Researcher: Which surface of the target does the binder cover? The target is a DUF4160 domain-containing protein from Campylobacterota, possibly just one domain of it.

Target sequence: MPEISRFYRIRITIYFDDHPPSHFHAQYAEHEALFSIKDGEMTNGNLPNTAKKLVKKWYKLQKENILNAWEHIQNDEVFEKVPPLD

Starting minibinder: SEEERERRAEELMEAFRRAIEELGAPIDVSDILLDLAESIVALLLQGRDEEALRKIRDFISIFEEDEGDDSPDTQIMVRVLRAFERDIEAQ

Co-folded model of the target and the binder:
Amino acid sequence: MPEISRFYRIRITIYFDDHPPSHFHAQYAEHEALFSIKDGEMTNGNLPNTAKKLVKKWYKLQKENILNAWEHIQNDEVFEKVPPLD
Amino acid sequence: SEEERERRAEELMEAFRRAIEELGAPIDVSDILLDLAESIVALLLQGRDEEALRKIRDFISIFEEDEGDDSPDTQIMVRVLRAFERDIEAQ
Repeated sequence: MPEISRFYRIRITIYFDDHPPSHFHAQYAEHEALFSIKDGEMTNGNLPNTAKKLVKKWYKLQKENILNAWEHIQNDEVFEKVPPLD
Repeated sequence: SEEERERRAEELMEAFRRAIEELGAPIDVSDILLDLAESIVALLLQGRDEEALRKIRDFISIFEEDEGDDSPDTQIMVRVLRAFERDIEAQ
């Protein structure tokens, strides 16, 4: 299960599965949440407010790279890690 | 000098940790703050003060982009970072 980015102890992963399409997981401490790649909104789970804001900022900066990684992973292709939030 | 930058970095980090404690930052807030502070101190040790200040200001902006009164955690985050910024500028 590939980790596509990591910053400030937040781990971002994309699962190889069909449903729901185009989402990523963010893990911070004991929390986990799903985010839509389409609009960057949290769709399931929960994160502390500070971690959620960092994920949303990262998404805005990296949306195209995130989508690219998602597409490669769904097609069982080599993907590039997404730059972390700096 | 390098010795002066090291002593300064130690004093700044101690003040930073004290602010976290005094404001009662929750663990998830303090963990993020300490990770950021390590990268800021690395810049200060290299004499790259303006880059360090810019990074603090950029980080603060993430939490101020949502307007209105955010959660207490956001308020603590910004207050600690503003204090750090002022401490760096004073030296």

Modeller: It covers a target helix running from N49 to K57, strand residues I10, Y28 and H31, and loops bearing Y8, R9, L85 and D86. The binder faces them with helices 2, 3 and 4 and the loop joining the latter two. All structures and binding effects here are predicted, not measured.

Researcher: Trial 1 makes D35R, F63Y and D73M. Binder D35 touches target Y8 and pairs with R9, F63 rests on target T50, K53 and L54, and D73 grazes T50. What happens?

Modeller: It scores level with the start, which remains the running best. R35 loses the salt bridge, while Y63 keeps the ring's contacts and adds a hydrogen bond to the target's T50 backbone. Another aromatic seems tolerable at 63.

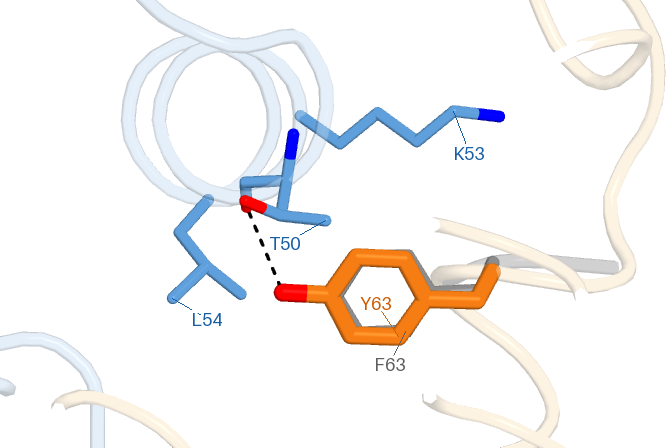
F63Y beside target T50, K53 and L54, with the old side chain gray, the new one orange and target residues blue. Dashes in these pictures mark polar contacts in a single prediction; the text follows the consensus of the predictions, so the two can differ.

Researcher: Trial 2 changes those same binder residues with D35E and F63D, adding V29Q where valine skims target T50.

Modeller: This scores below the running best. E35 lacks the bridge to target R9. D63 pairs with target K53 but gives up the ring's packing, and binder I62 and M77 also lose contacts. A salt bridge probably cannot replace that nonpolar surface.

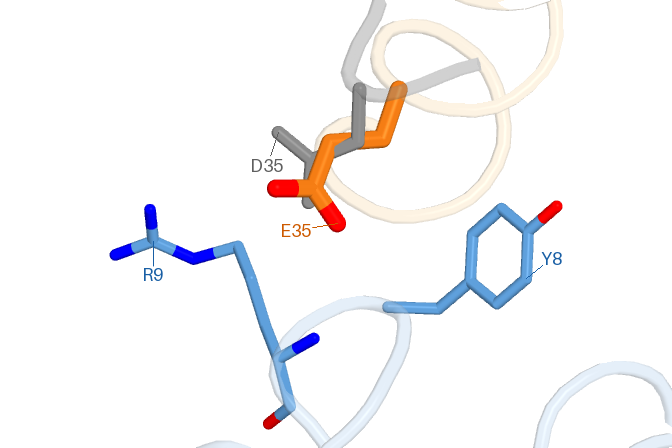
D35E with target Y8 and R9.

Researcher: Trial 3 combines V29H, F59I, I62D and D70E. Binder F59 lies against target Y8 and L54, and I62 against K53, L54 and K57. The other two make little or no contact.

Modeller: It scores far below the running best, with no reliable placement on the target. Putting a carboxylate against target L54 is a plausible cause, though the mutations cannot be separated.

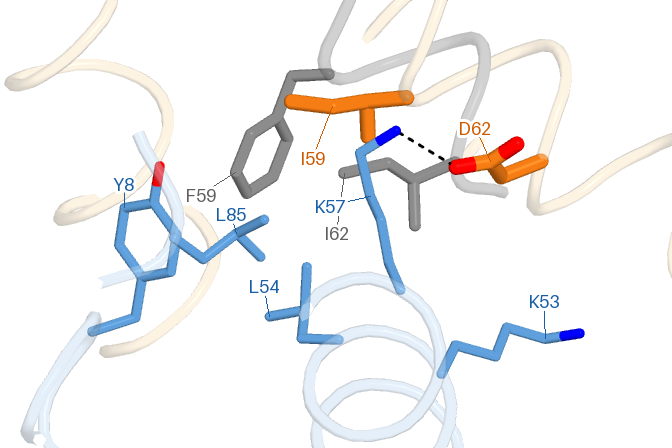
I62D and F59I with target Y8, K53, L54, K57 and L85.

Researcher: Trial 4 brings D35A, D69L and S71D. Binder D35 bridges to target R9, D69 has no steady partner, and S71 hydrogen-bonds to target N49.

Modeller: The variant scores above the start and becomes the running best. A35 still touches target Y8 and R9, and D71 both bonds to and presses against N49. L69 has no steady contact here. Binder I32 gains target A51, and F59 gains L85. Small, helix-favoring alanine may allow a closer fit, but the loop mutations could also contribute.

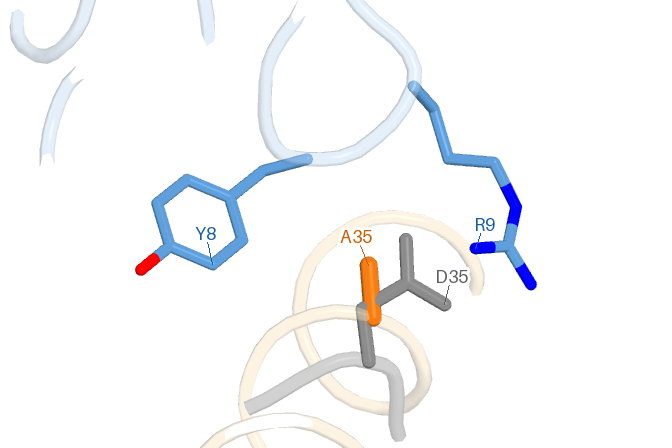
D35A beside target Y8 and R9.

Researcher: On that background, trial 5 makes D31Y, I32R, T74Y and M77K. Binder I32 sits among target Y28, T50, A51 and L54, and M77 meets T50. Binder D31 and T74 only brush the target.

Modeller: It falls far below the running best, and the complex cannot be modelled confidently. Arginine's charge probably suits the largely nonpolar site around position 32 poorly, although any of the four could be responsible.

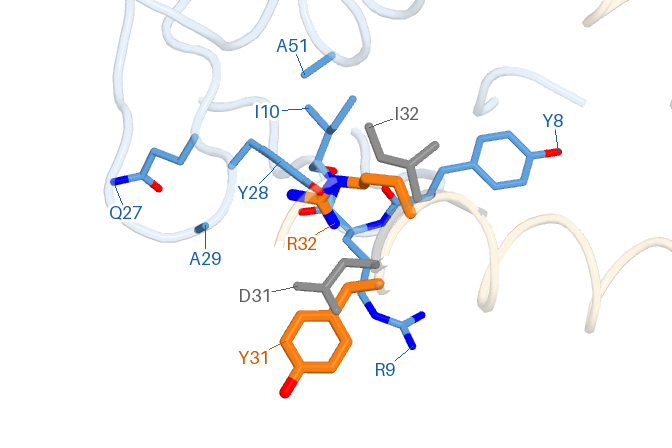
I32R and D31Y laid onto the earlier design's pose, with target Y8, R9, I10, Y28 and A51.

Researcher: Trial 6 has D28E, D31E, I32M and K55L. Binder D28 touches target Y28 and P48, D31 grazes R9, I32 fills the site just described, and K55 bonds to target Y8 and D86.

Modeller: It scores about even, so the running best stays. E28 reaches target H31, E31 makes a backbone hydrogen bond with R9, and M32 extends to I10. L55 loses lysine's polar bonds, so gains and losses may cancel.

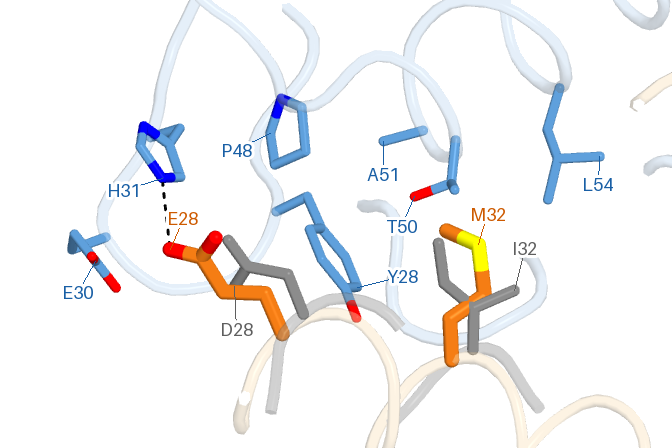
I32M and D28E with target Y28, E30, H31, A51 and L54.

Researcher: What about trial 7, with D31V, F59M, E65D and D73Y? Binder F59 contacts target Y8, L54, L85 and D86, and E65 has a backbone hydrogen bond with K53. The two aspartates hardly engage the target.

Modeller: That scores far below the running best. V31 gains packing and D65 bridges to target K53, but M59 keeps only Y8, and binder A35 loses R9. The shrinking footprint may contribute, but these contacts do not establish a cause.

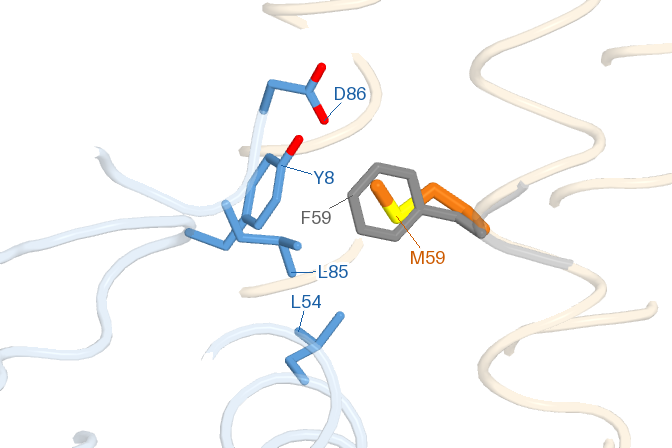
F59M near target Y8, L54, L85 and D86.

Researcher: Trial 8 repeats D28E and K55L with L36I and F63L. Binder L36 leans on target Y8, while F63 covers T50, K53 and L54.

Modeller: The result is far below the running best. I36 keeps target Y8, but L63 only skims the target helix, and binder I32 loses L54. The repeated mutations were tolerated in trial 6, so suspicion falls on removing the ring. Hydrophobicity alone may be insufficient at 63.

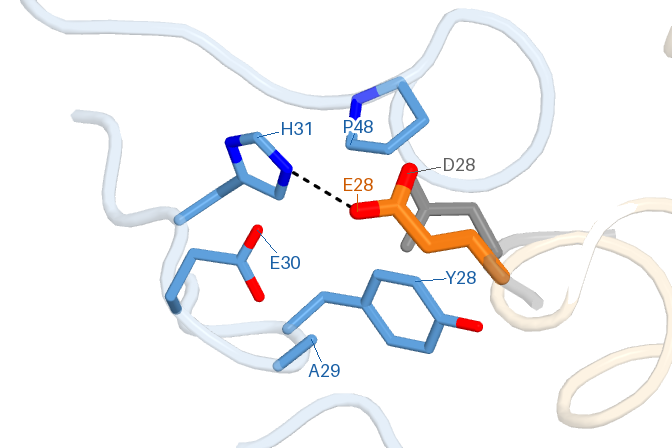
D28E with target Y28, A29, E30, H31 and P48.

Researcher: Trial 9 joins D28E, I32M and F59L. Binder D28 and I32 both touch target Y28, and F59 spans Y8, L54, L85 and D86.

Modeller: It scores above the running best and replaces it. E28 hydrogen-bonds to target H31, though it remains near the like-charged E30. M32 adds target I10 and a backbone hydrogen bond with Y28. The longer side chains probably help through reach. L59 makes only faint contact, so broad packing at 59 seems dispensable and is unlikely to explain trial 7 alone.

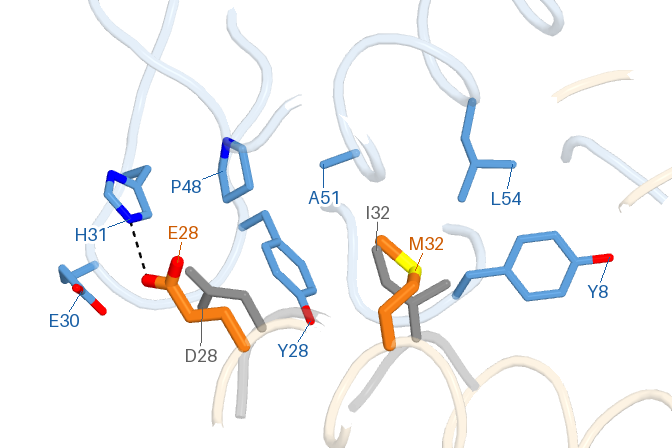
I32M and D28E among target Y8, Y28, H31, A51 and L54.

Researcher: Trial 10 applies D31N, L59M and F63D. Binder D31 now has a backbone hydrogen bond with target R9, L59 brushes Y8 and L54, and F63 still covers the target helix.

Modeller: It lands far below the running best, without a dependable bound arrangement. As in trial 2, replacing the ring with a charge is a likely liability.

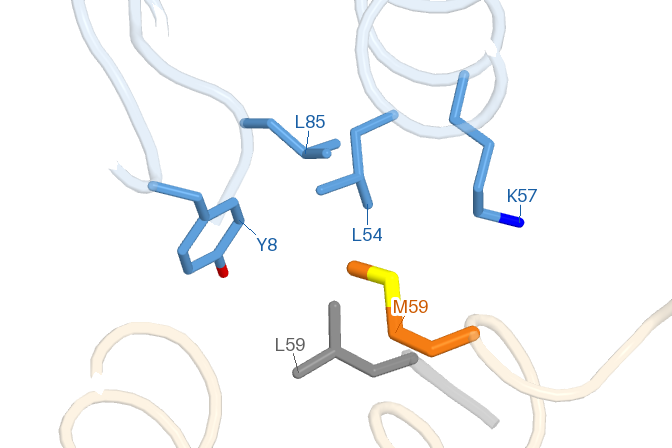
L59M with target Y8, L54, K57 and L85.

Researcher: Trial 11 makes F63T, G68D and D71T. Besides that same ring, it alters binder G68 and D71, which lightly touch target K53 and N49 respectively.

Modeller: This also scores far below the running best. T63 has a backbone hydrogen bond with target K53 but none of the ring's packing, and the mutated loop residues gain nothing. Threonine is probably too small to cover this surface.

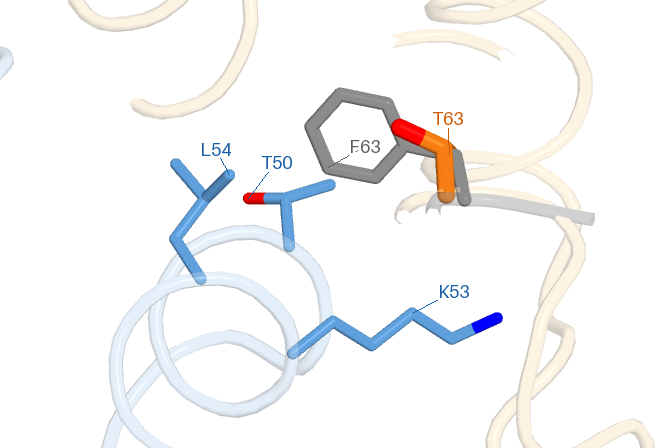
F63T beside target T50, K53 and L54.

Researcher: Trial 12 combines P26T, D31E, L36I and E38Y. Binder P26 has no steady contact, D31 and E38 both bond to target R9, and L36 meets Y8.

Modeller: It scores above the running best, and all four mutations carry forward. E31 lies against target R9 and I36 keeps Y8, while T26 and Y38 have no stable partners. Binder E28, M32 and K55 gain packing against target A29, T50 and D86 respectively. Helix 2 may sit better, but no single mutation can take credit.

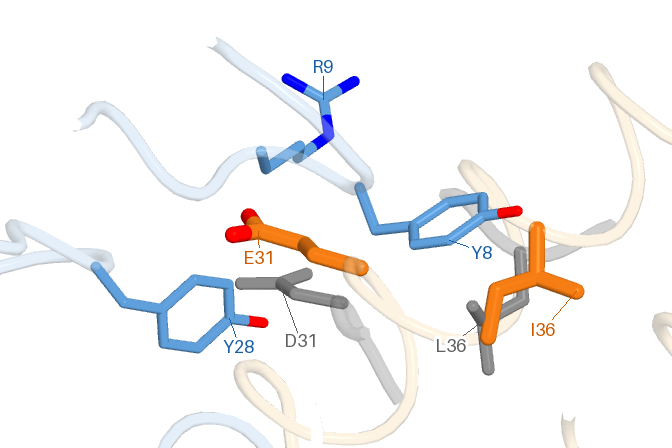
D31E and L36I with target Y8, R9 and Y28.

Researcher: Trial 13 has E31L, I62R and D66H. Binder E31 touches target R9, I62 nestles among K53, L54, K57 and L85, and D66 grazes K53 and K56.

Modeller: The variant scores far below the running best, and its placement is uncertain. Arginine at 62 would bring positive charge between target lysines and against leucines, a likely mismatch.

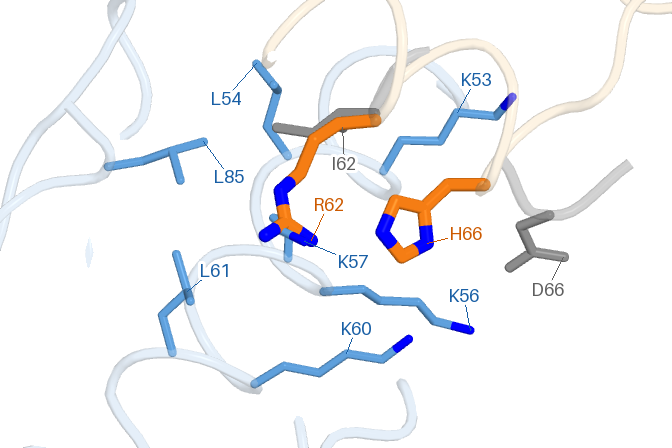
I62R and D66H laid onto the earlier design's pose, with target K53, L54, K56, K57 and L85.

Researcher: Trial 14 brings E28Q, L59A, E65Q and L69K. Binder E28 bonds to target Y28 and H31, L59 rests on Y8, and E65 bonds to K53. Binder L69 now lies against target N49, K52 and K53.

Modeller: It comes out far below the running best. Q28 hydrogen-bonds to target E30 instead of H31, and Q65 keeps the backbone bond. A59 loses contact, K69 merely grazes target K53, and binder M32 loses I10. Lost packing plausibly outweighs any relief of charge repulsion.

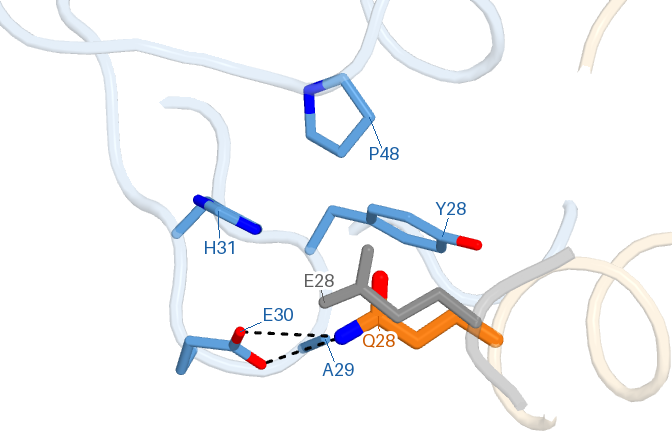
E28Q among target Y28, A29, E30, H31 and P48.

Researcher: How does trial 15 fare, with A35T, S39M and D73K? Binder A35 sits against target Y8 and R9, S39 skims Y8, and D73 skims T50.

Modeller: Far below the running best. M39 gains packing against target Y8, but T35 hardly meets Y8 or R9, and contacts with target I10, A29 and D86 disappear. Threonine's branching may disturb the helix or its fit. Size alone is unconvincing, since arginine was tolerated at 35.

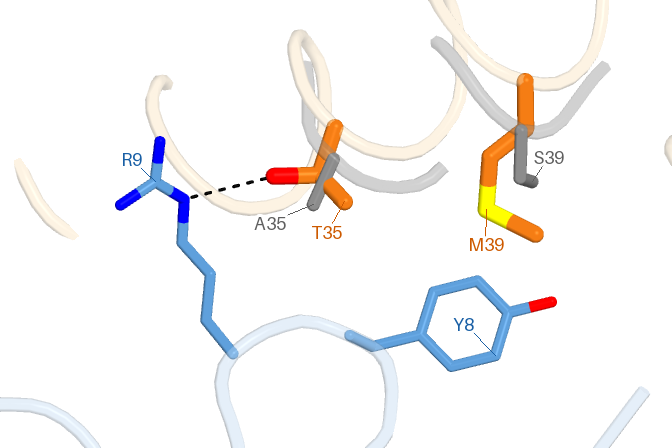
A35T and S39M beside target Y8 and R9.

Researcher: Trial 16 makes S39L, I62Y and D71T. Binder S39 brushes target Y8, I62 contacts K53, L54, K57 and L85, and D71 hydrogen-bonds to N49.

Modeller: It scores below the running best. L39 meets target Y8, and Y62 bonds to the D86 backbone but loses K53. T71 drops the hydrogen bond to target N49. Those losses may matter, though with several new bonds elsewhere, the contacts do not clearly explain the result.

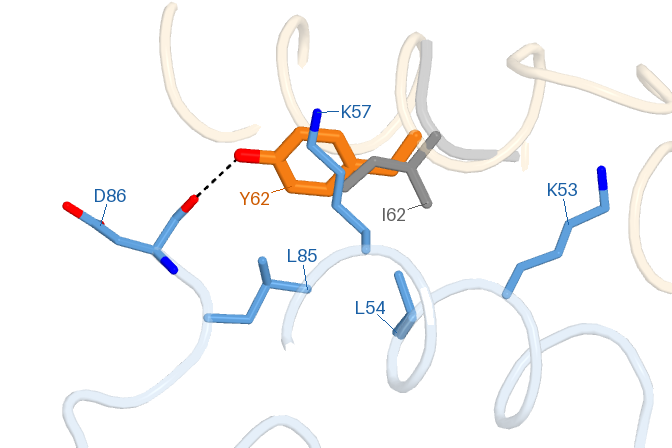
I62Y with target K53, L54, K57, L85 and D86.

Researcher: Trial 17 combines I36N, L59K and D70G. Binder I36 and L59 both press on target Y8, while D70 is just within reach of K53.

Modeller: It scores far below the running best and yields no trustworthy bound structure. Polar replacements probably strip the nonpolar cover from target Y8, and glycine may also loosen the binder loop.

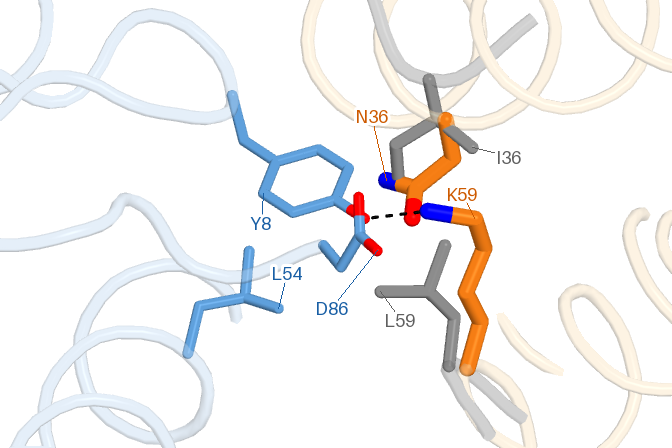
L59K and I36N near target Y8, L54 and D86.

Researcher: Trial 18 has S39L, K55N and M77A. Binder S39 grazes target Y8, K55 lies against D86, and M77 against T50.

Modeller: This one scores below the running best. L39 again meets target Y8, but the shorter N55 and A77 scarcely reach their partners. The added contact apparently does not compensate.

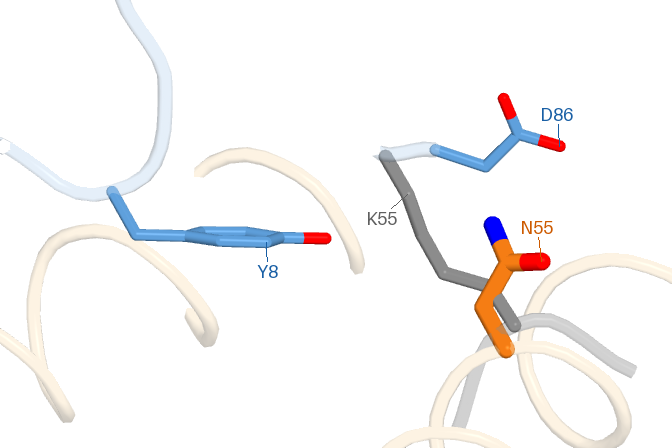
K55N with target Y8 and D86.

Researcher: Which design is best overall?

Modeller: The one from trial 12, which scores far above the start and has a confidently predicted interface. It carries D35A, D69L and S71D from trial 4, D28E, I32M and F59L from trial 9, and P26T, D31E, L36I and E38Y.

Final sequence: SEEERERRAEELMEAFRRAIEELGATIEVSEMLLAIAYSIVALLLQGRDEEALRKIRDLISIFEEDEGLDDPDTQIMVRVLRAFERDIEAQ

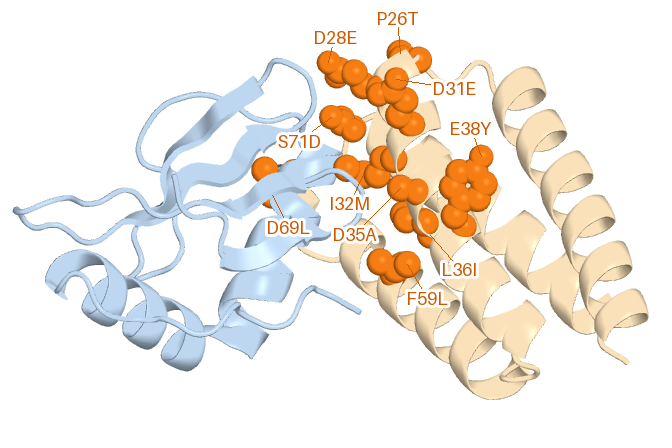
The whole final complex, target pale blue and binder pale orange, with side chains that differ from the start as orange spheres.

Researcher: What does this target want from a binder?

Modeller: The predictions favor a nonpolar center, although every trial mixes mutations, so individual preferences are inferred. On the binder, that means methionine at 32 reaching target I10, an aromatic at 63 across T50, K53 and L54, and isoleucine at 62 against the same helix. Binder A35, I36 and L59 gather around target Y8, while binder L69, T74 and M77 cover the start of the target helix.

At the rim, they favor polar side chains that reach their partners: binder E28 to target H31, E31 to R9, K55 to D86, and D71 to N49. They argue against charge at binder positions 32, 59, 62 and 63, losing the ring at 63, threonine at 35, and trading central packing for an extra hydrogen bond or salt bridge.